Changing a minibinder against PqqD

The target is coenzyme PQQ synthesis protein D (PqqD) from Rhodobacterales.

Target sequence: MSKRYKTAGPDIVHEKFGDDLVVLNLASGQYFGLNTTGATLWEALIAGHSAAQIGADADTSTTAQAFADHLQNLNLIEIDESVADGAAYTQISLNEVPVIEVYDDLADLIVADPIHDVDAEAGWPKAPAEQS

Starting binder: GKRFKSFKEIYELAKEGNYIEFLKQFLILFEYYEFDEKAKKEKKKMVRFLLEEGNTELGKKILLAIALAQSDPDRFPKAQDYLKELLKELEEEQ

Predicted starting complex, target first:
């Protein structure tokens, strides 16, 4: 009944910067900025907690489920029926609407085919072969 | 005067696995400047090296900090602080 989630795959990486969260999809080159509320929900969802577990009240649980659906539509999380519900979760109430913004202006950095400009010979001293 | 290593010298630090000195130099590049096209290209090469041949976790963290800074100019100080804390963590591992 309650949906549980995991990140959509190893190409989904994320990090928290104070109250901000950034998520990257290394396969698509898109990245996403989440506000504090979105970051809190993201962390709980990928830890395996359902929206029903997360919300202290029905309105919060409904908002969390809608946000999870949005993250899934963005290909950032997917349903994982193998997730065990072992850890207790301290329920939350929301002060703001969770927000996620989509960006793609780093795609040429993120998605580029392997481009190796670091040459082993250029990166390491090479024994001199001649004198002049 | 303050001395800056060349992009090639910074690459060589990453290639040698000297990630502490690499990140010190990367922070200088990150701090001193507007994102110009040459610097973007060189940062891309450094990050790609880390992701493909070097310290993959470091590469991912640096890329996430770049993404934060590009999402909003007001978030640049948070990206810098994150990289400074990352450097501190690397120094503590030694």
């Amino acid at each position: 009944m309650s949906k549980r989630y995991k990140t959509a795959g190893p190409d989904i990486v994320h990090e928290k910067f104070g109250d901000d969260l950034v998520v990257l999809n290394l396969a698509s080159g898109q990245y996403f900025g989440l506000n504090t509320t979105g970051a809190t929900l993201w962390e709980a969802l990928i830890a395996g907690h359902s929206a029903a577990q997360i919300g202290a009240d029905a309105d919060t649980s409904t908002t969390a489920q809608a946000f999870a659906d949005h993250l899934q539509n963005l290909n950032l999380i997917e349903i994982d029926e193998s997730v065990a519900d072992g850890a207790a979760y301290t329920q939350i109430s929301l002060n703001e609407v969770p927000v996620i913004e989509v960006y793609d202006d780093l795609a040429d950095l993120i998605v580029a085919d392997p481009i190796h400009d670091v040459d082993a010979e250029a990166g390491w001293p090479k024994a001199p072969a001649e004198q002049s | 005067g303050k001395r800056f290593k060349s992009f090639k010298e910074i690459y060589e630090l990453a290639k040698e696995g000297n990630y502490i000195e690499f990140l010190k130099q990367f922070l200088i590049l990150f701090e001193y400047y507007e994102f110009d096209e040459k610097a973007k290209k060189e940062k891309k090469k450094m990050v790609r090296f880390l992701l493909e041949e070097g310290n993959t976790e470091l590469g991912k963290k640096i890329l996430l900090a770049i993404a934060l800074a590009q999402s909003d100019p007001d978030r640049f100080p948070k990206a810098q602080d994150y990289l400074k804390e990352l450097l501190k963590e690397l120094e503590e591992e030694q």

The structures and binding outcomes here are computational estimates, and none has been measured.

1. With Q70D, the binder is predicted to hold the target less tightly. Gln70, on the binder's fourth helix, rests against target Leu106, while aspartate only grazes Leu106 and Tyr31. A shorter, charged side chain probably suits these nonpolar neighbors poorly. The salt bridge from binder Lys45 to target Asp117 also disappears. The starting design remains the template.

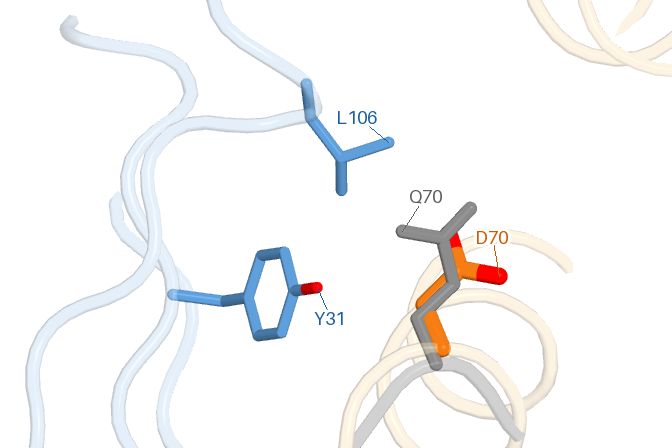
Q70D near target Tyr31 and Leu106, with the old side chain gray, the new one orange and target residues blue. Here and below, any dashes link polar atoms that lie close in one sampled model; the text counts only contacts that most of the models share.

2. L64F leaves the binder weaker in the prediction. Leu64, also on helix 4, lies against target Val13, His14, Glu15, Phe17 and Val22. Phenylalanine keeps these and adds Leu24, but binder Lys60 loses target Val13 and the Lys45 bridge goes. The rigid ring may fit less well, despite reaching further.

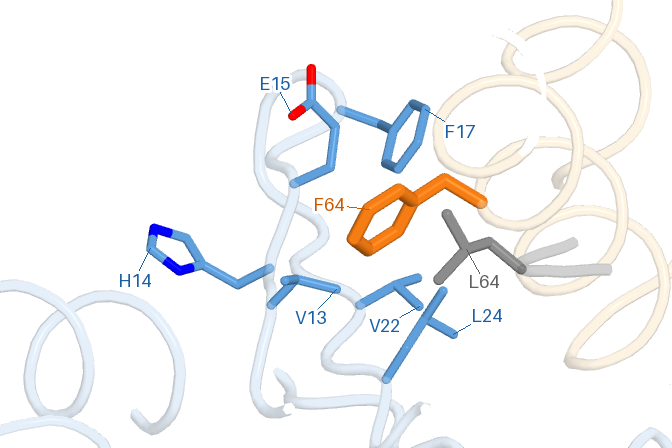
L64F among target Val13, His14, Glu15, Phe17, Val22 and Leu24.

3. The pair E53P and K78R is predicted to reduce affinity. Binder position 53, on helix 3, has no steady target contact either way. On helix 5, Lys78 forms a salt bridge with target Asp20, whereas arginine lies against Phe17 instead. The pose shifts, and binder Leu63 loses target Leu109. Either the missing bridge or proline's strain on a helix could be responsible.

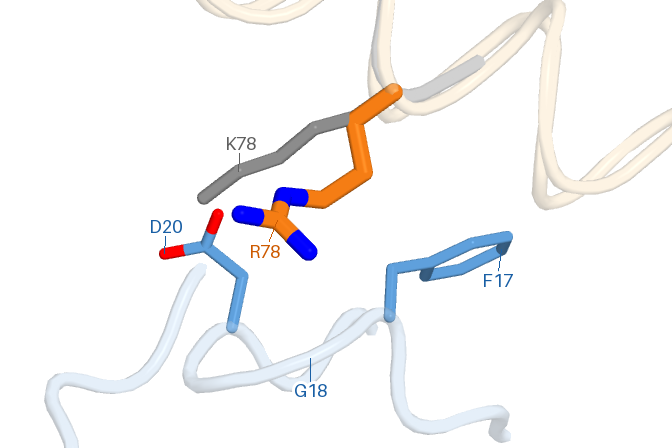
K78R with target Phe17, Gly18 and Asp20.

4. Next is K15V, and predicted binding is essentially unaffected. Neither residue at this spot on binder helix 1 engages the target steadily. The Lys45 bridge vanishes here too, so its loss alone is a poor explanation for the earlier setbacks. The template stays as it is.

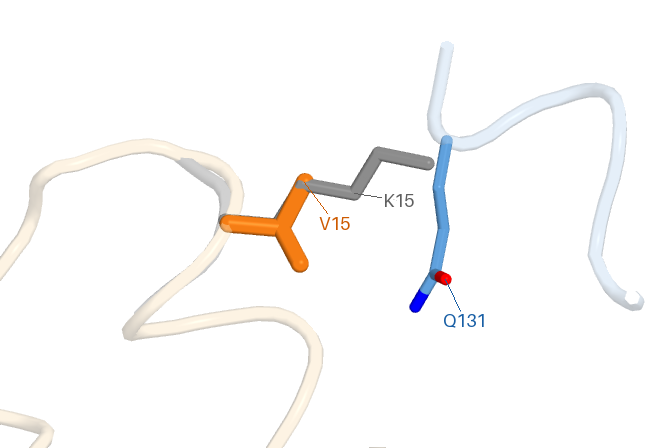
K15V with target Gln131.

5. With L63V and Y82N, the binder is expected to bind less well. On helix 4, Leu63 touches target Leu24 and Leu109; valine keeps Leu24 but trades Leu109 for Ile110. On helix 5, Tyr82 covers target Glu15 and Phe17 and hydrogen-bonds to Glu15, while asparagine retains only Phe17. Binder Glu42 also ends up near the like-charged target Asp119. Both new side chains are smaller and may fill the interface less well, but their effects can't be separated.

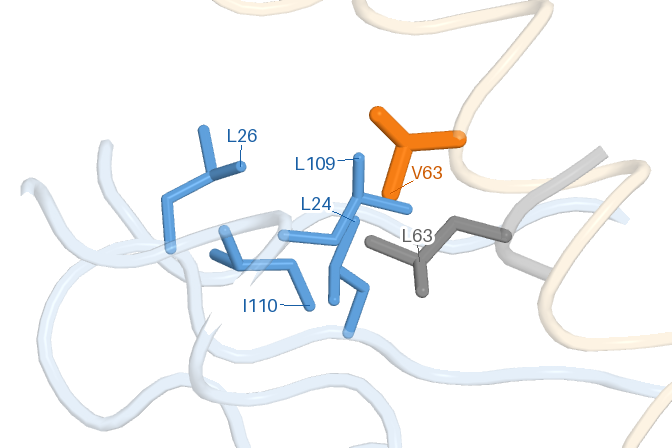
L63V with target Leu24, Leu26, Leu109 and Ile110.

6. L64Y with L68N leaves a far weaker binder by prediction. In the template, these helix 4 leucines share target Phe17 and Val22. The candidate cannot be placed on the target with confidence, so there are no new contacts to read. Enlarging one leucine and making the other polar plausibly spoils a hydrophobic patch.

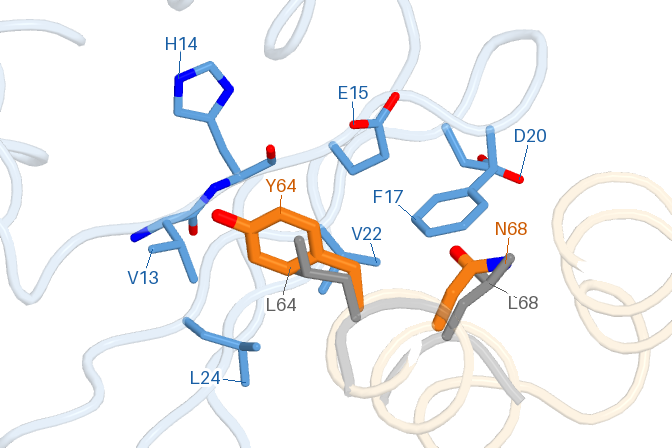
L64Y and L68N laid onto the template's pose, with target Val13, His14, Glu15, Phe17, Asp20, Val22 and Leu24.

7. E52D comes out as affinity-enhancing in the prediction. Glu52, on binder helix 3, has no steady target contact, and the shorter aspartate just brushes target Pro114. Elsewhere, binder Gln70 settles against target Tyr31 and the Lys45 bridge is lost. These contacts don't really explain the gain. This candidate becomes the template.

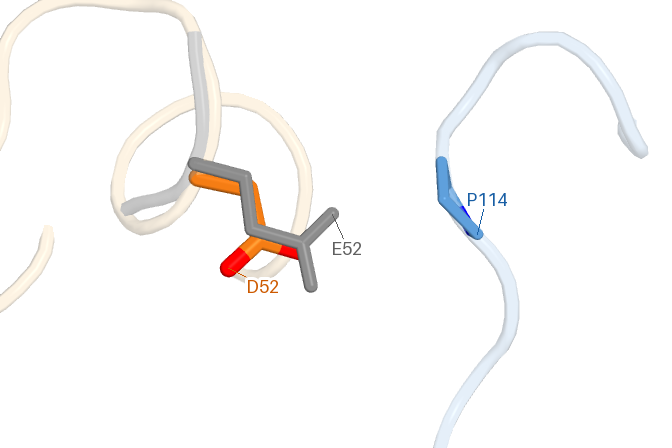
E52D beside target Pro114.

8. Now take S71M with Y82F: predicted binding improves. Ser71, on binder helix 4, reaches only target Tyr103, while methionine also reaches Val22, Tyr31 and Gly33. Phe82 lies on target Glu15 and Phe17, just as tyrosine does in the template. Binder Lys61 gains a salt bridge to Glu15, and binder Phe4 meets target Ala127. A flexible, nonpolar methionine filling space over the target's strands is an appealing explanation, though neither change is tested alone. Both carry forward into the new template.

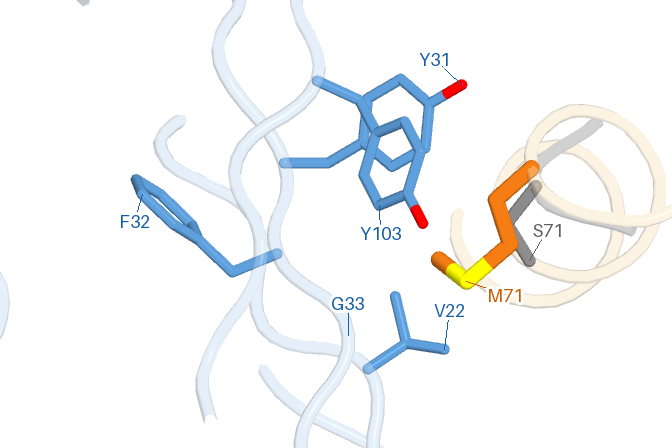
S71M with target Val22, Tyr31, Phe32, Gly33 and Tyr103.

9. With L64Y alone, the binder is predicted to bind far less tightly. Tyrosine trades target Val22 for Leu24 and hydrogen-bonds to the backbone of His14. Meanwhile, binder Ala65 loses target Phe17, and binder Phe4 loses target Ala127 and Pro128. Taken with L64F, this suggests that an aromatic ring is too bulky here, even with an added hydrogen bond.

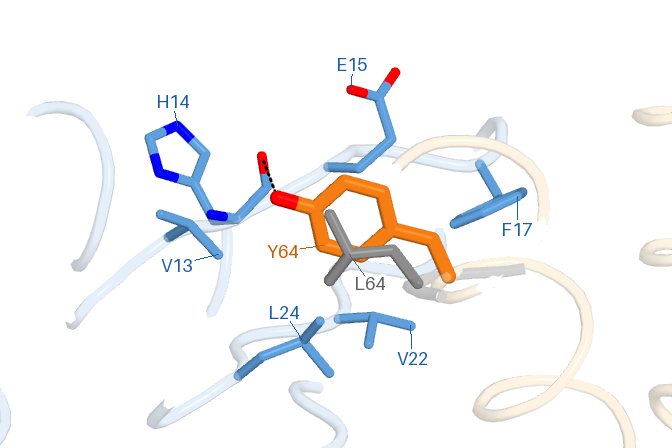
L64Y among target Val13, His14, Glu15, Phe17, Val22 and Leu24.

10. K45R leaves predicted binding about as good as before. In this template, Lys45 on helix 3 only skims target Ile115, Asp117, Val118 and Asp119. Arginine keeps the positive charge and rests on Ile115, but that firmer contact brings no clear benefit, and the change is not kept.

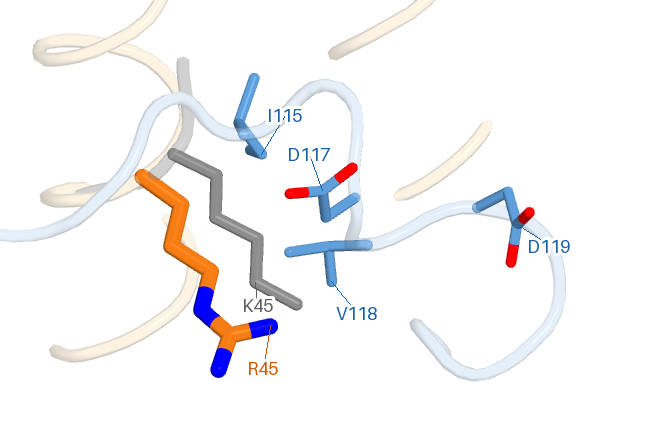
K45R with target Ile115, Asp117, Val118 and Asp119.

11. R48K is predicted to be affinity-neutral. Arg48, on binder helix 3, lies against target Leu109 and Ala112 and hydrogen-bonds to the Ile110 backbone. Lysine keeps the packing without that bond, while binder Leu51 gains target Leu26 and binder Gln70 loses target Asp105. The hydrogen bond looks dispensable, though the template keeps its arginine.

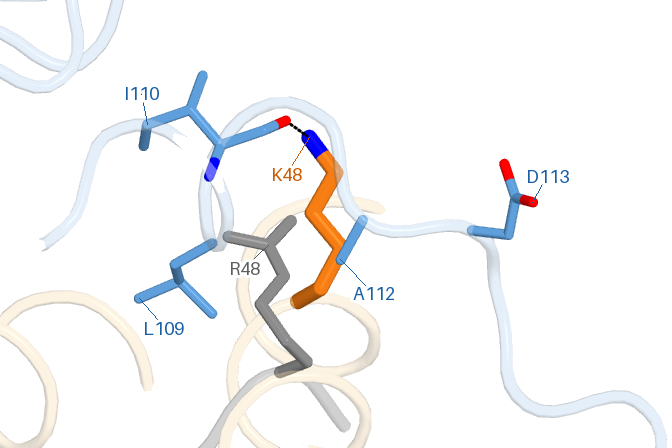
R48K with target Leu109, Ile110, Ala112 and Asp113.

12. Here D52R is combined with L64Y, and predicted binding drops sharply. Binder Asp52 has no steady contact in this template, whereas arginine touches target Ile110 and hydrogen-bonds to its backbone. Tyr64 again reaches target Leu24 and the His14 backbone, this time keeping Val22, so losing Val22 can't be tyrosine's whole problem. The binder's Lys61 bridge goes, as do its contacts from Ala65 to target Phe17 and from Leu63 to target Leu109. L64Y alone could account for the drop, leaving D52R's effect unknown.

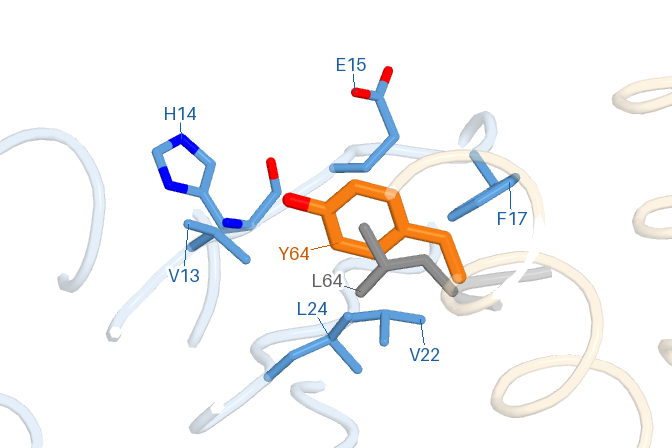
L64Y with target Val13, His14, Glu15, Phe17, Val22 and Leu24.

13. With Y11I, the binder is expected to bind much as before. Tyr11, on helix 1, leans on target Ile115, while the smaller isoleucine makes no steady contact. Binder Phe4 also lets go of target Pro128. Both contacts appear to contribute little, and the template is unchanged.

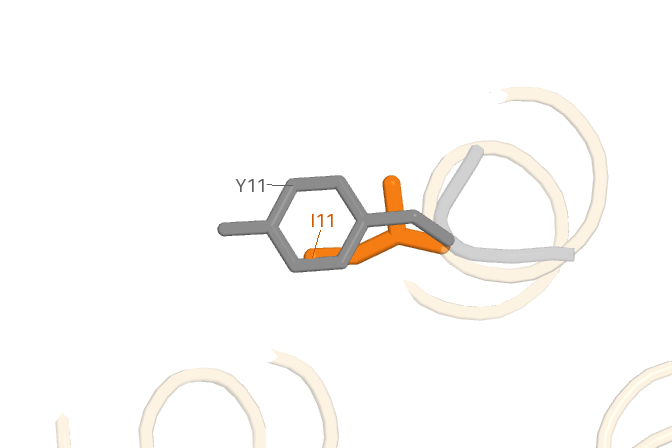
Y11I, with no target residue close enough to be drawn.

14. F4Y leaves an equally good binder, going by the prediction. Phe4, in the binder's N-terminal loop, sits on target Ala127 and Pro128, which the more polar tyrosine touches only lightly. Loosening this contact seems to cost little, and Phe4 stays.

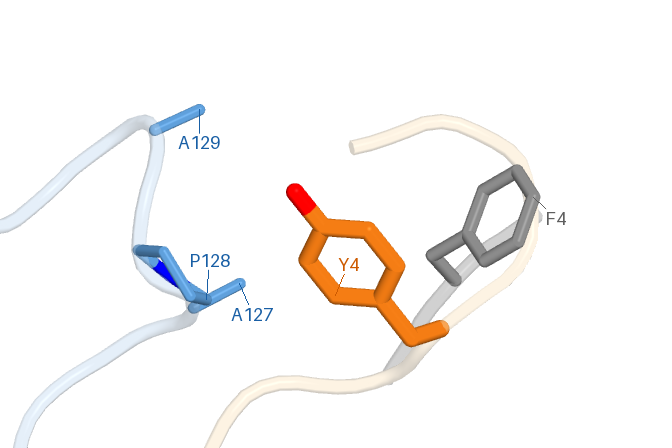
F4Y near target Ala127, Pro128 and Ala129.

15. K45R with L64Y is predicted to reduce affinity greatly. Binder Arg45 replaces lysine's glancing contacts with a salt bridge to target Asp117. Tyr64 trades target Val22 for Leu24 and bonds to the His14 backbone, and binder Ala65 again loses target Phe17. Since K45R alone is neutral and L64Y alone is very costly, the tyrosine is the likely cause, and the new bridge doesn't rescue it.

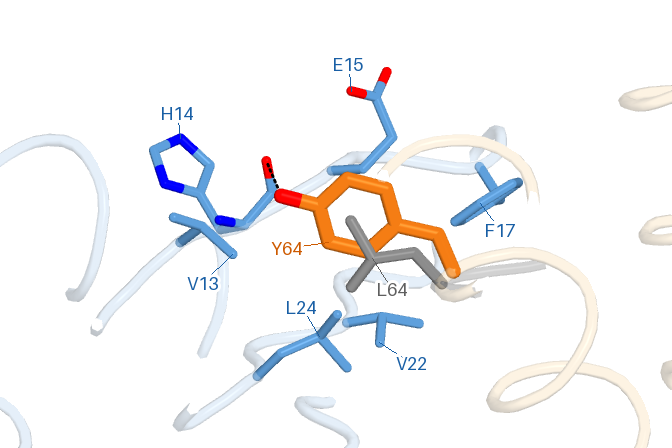
L64Y beside target Val13, His14, Glu15, Phe17, Val22 and Leu24.

16. Consider K44R with L64Y: predicted binding is much diminished. On binder helix 3, Arg44 does what lysine does, pairing with target Asp108 and lying on Leu109. Tyr64 repeats the contacts of the previous candidate. Binder Ala65 parts from target Phe17, as in every Tyr64 candidate with a usable pose, which suggests that the ring disturbs how helix 4 sits.

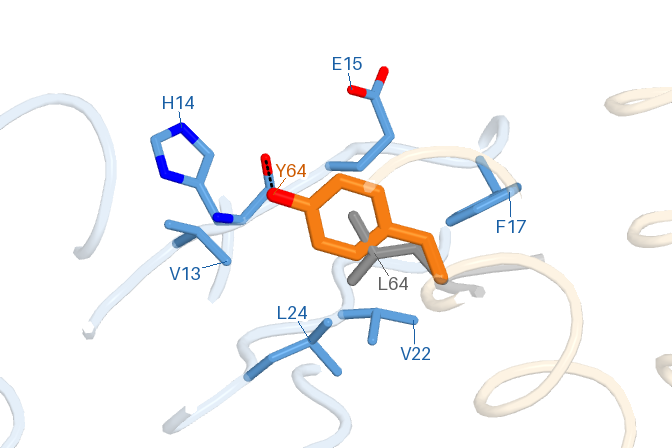
L64Y surrounded by target Val13, His14, Glu15, Phe17, Val22 and Leu24.

17. With F4I, the binder is predicted to hold the target about as well as before. Isoleucine gives up phenylalanine's contacts with target Ala127 and Pro128. Together with F4Y, this suggests that the binder's loop needs no ring at this position. The template stands.

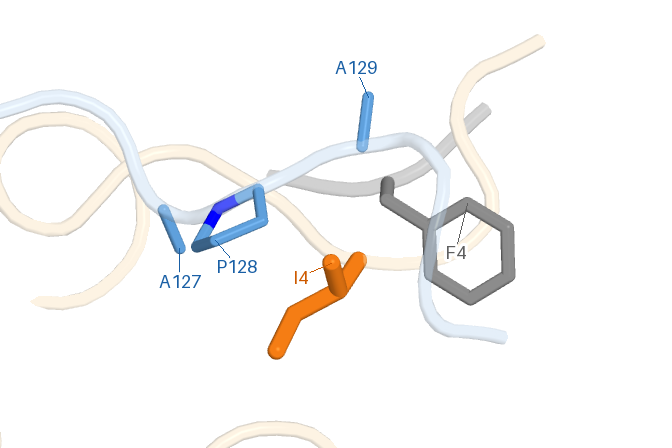
F4I near target Ala127, Pro128 and Ala129.

The best design overall is candidate 8, which carries E52D, S71M and Y82F. Its interface is modelled with confidence, and it is predicted to bind far better than the starting design.

Final binder: GKRFKSFKEIYELAKEGNYIEFLKQFLILFEYYEFDEKAKKEKKKMVRFLLDEGNTELGKKILLAIALAQMDPDRFPKAQDFLKELLKELEEEQ

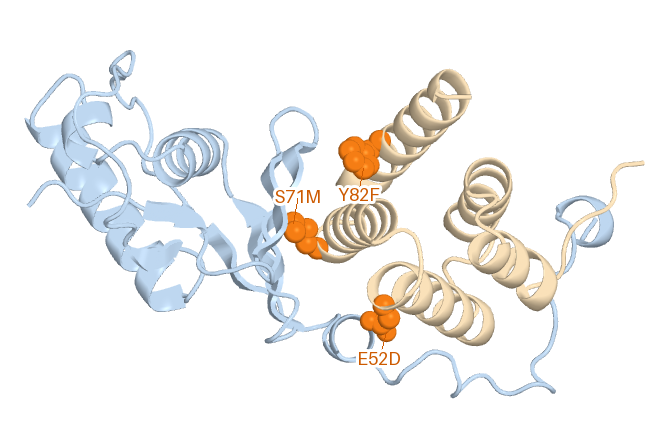
The final complex, with the target pale blue, the binder pale orange and the side chains that differ from the start as orange spheres.

For this target, the predictions favor a well-fitted, largely nonpolar face on binder helix 4. Position 64 is the clearest case, with leucine preferred over the target strands bearing Val13, Phe17 and Val22. Glutamine at 70, against target Tyr31, Asp105 and Leu106, does better than aspartate. Changes made in pairs give more tentative support to leucine at 63 and 68, methionine at 71 reaching toward target Tyr31 and Tyr103, and phenylalanine at 82 over target Glu15 and Phe17.

Around that core, the favored design meets the target's acidic residues with positive charges: binder Lys44 with Asp108, Lys61 with Glu15, and Arg75 and Lys78 with Asp20. None of these bridges is tested in isolation. Aspartate is favored over glutamate at binder position 52 for no evident reason, while positions 4, 11, 15, 45 and 48 tolerate the changes tried.

The predictions argue against aromatic rings at binder position 64, especially tyrosine, and against aspartate at 70. They also advise caution with smaller or more polar replacements at 63, 68 and 82, and with Pro53 and Arg78 together. Extra hydrogen bonds or salt bridges are not predicted to make up for a poor fit at position 64.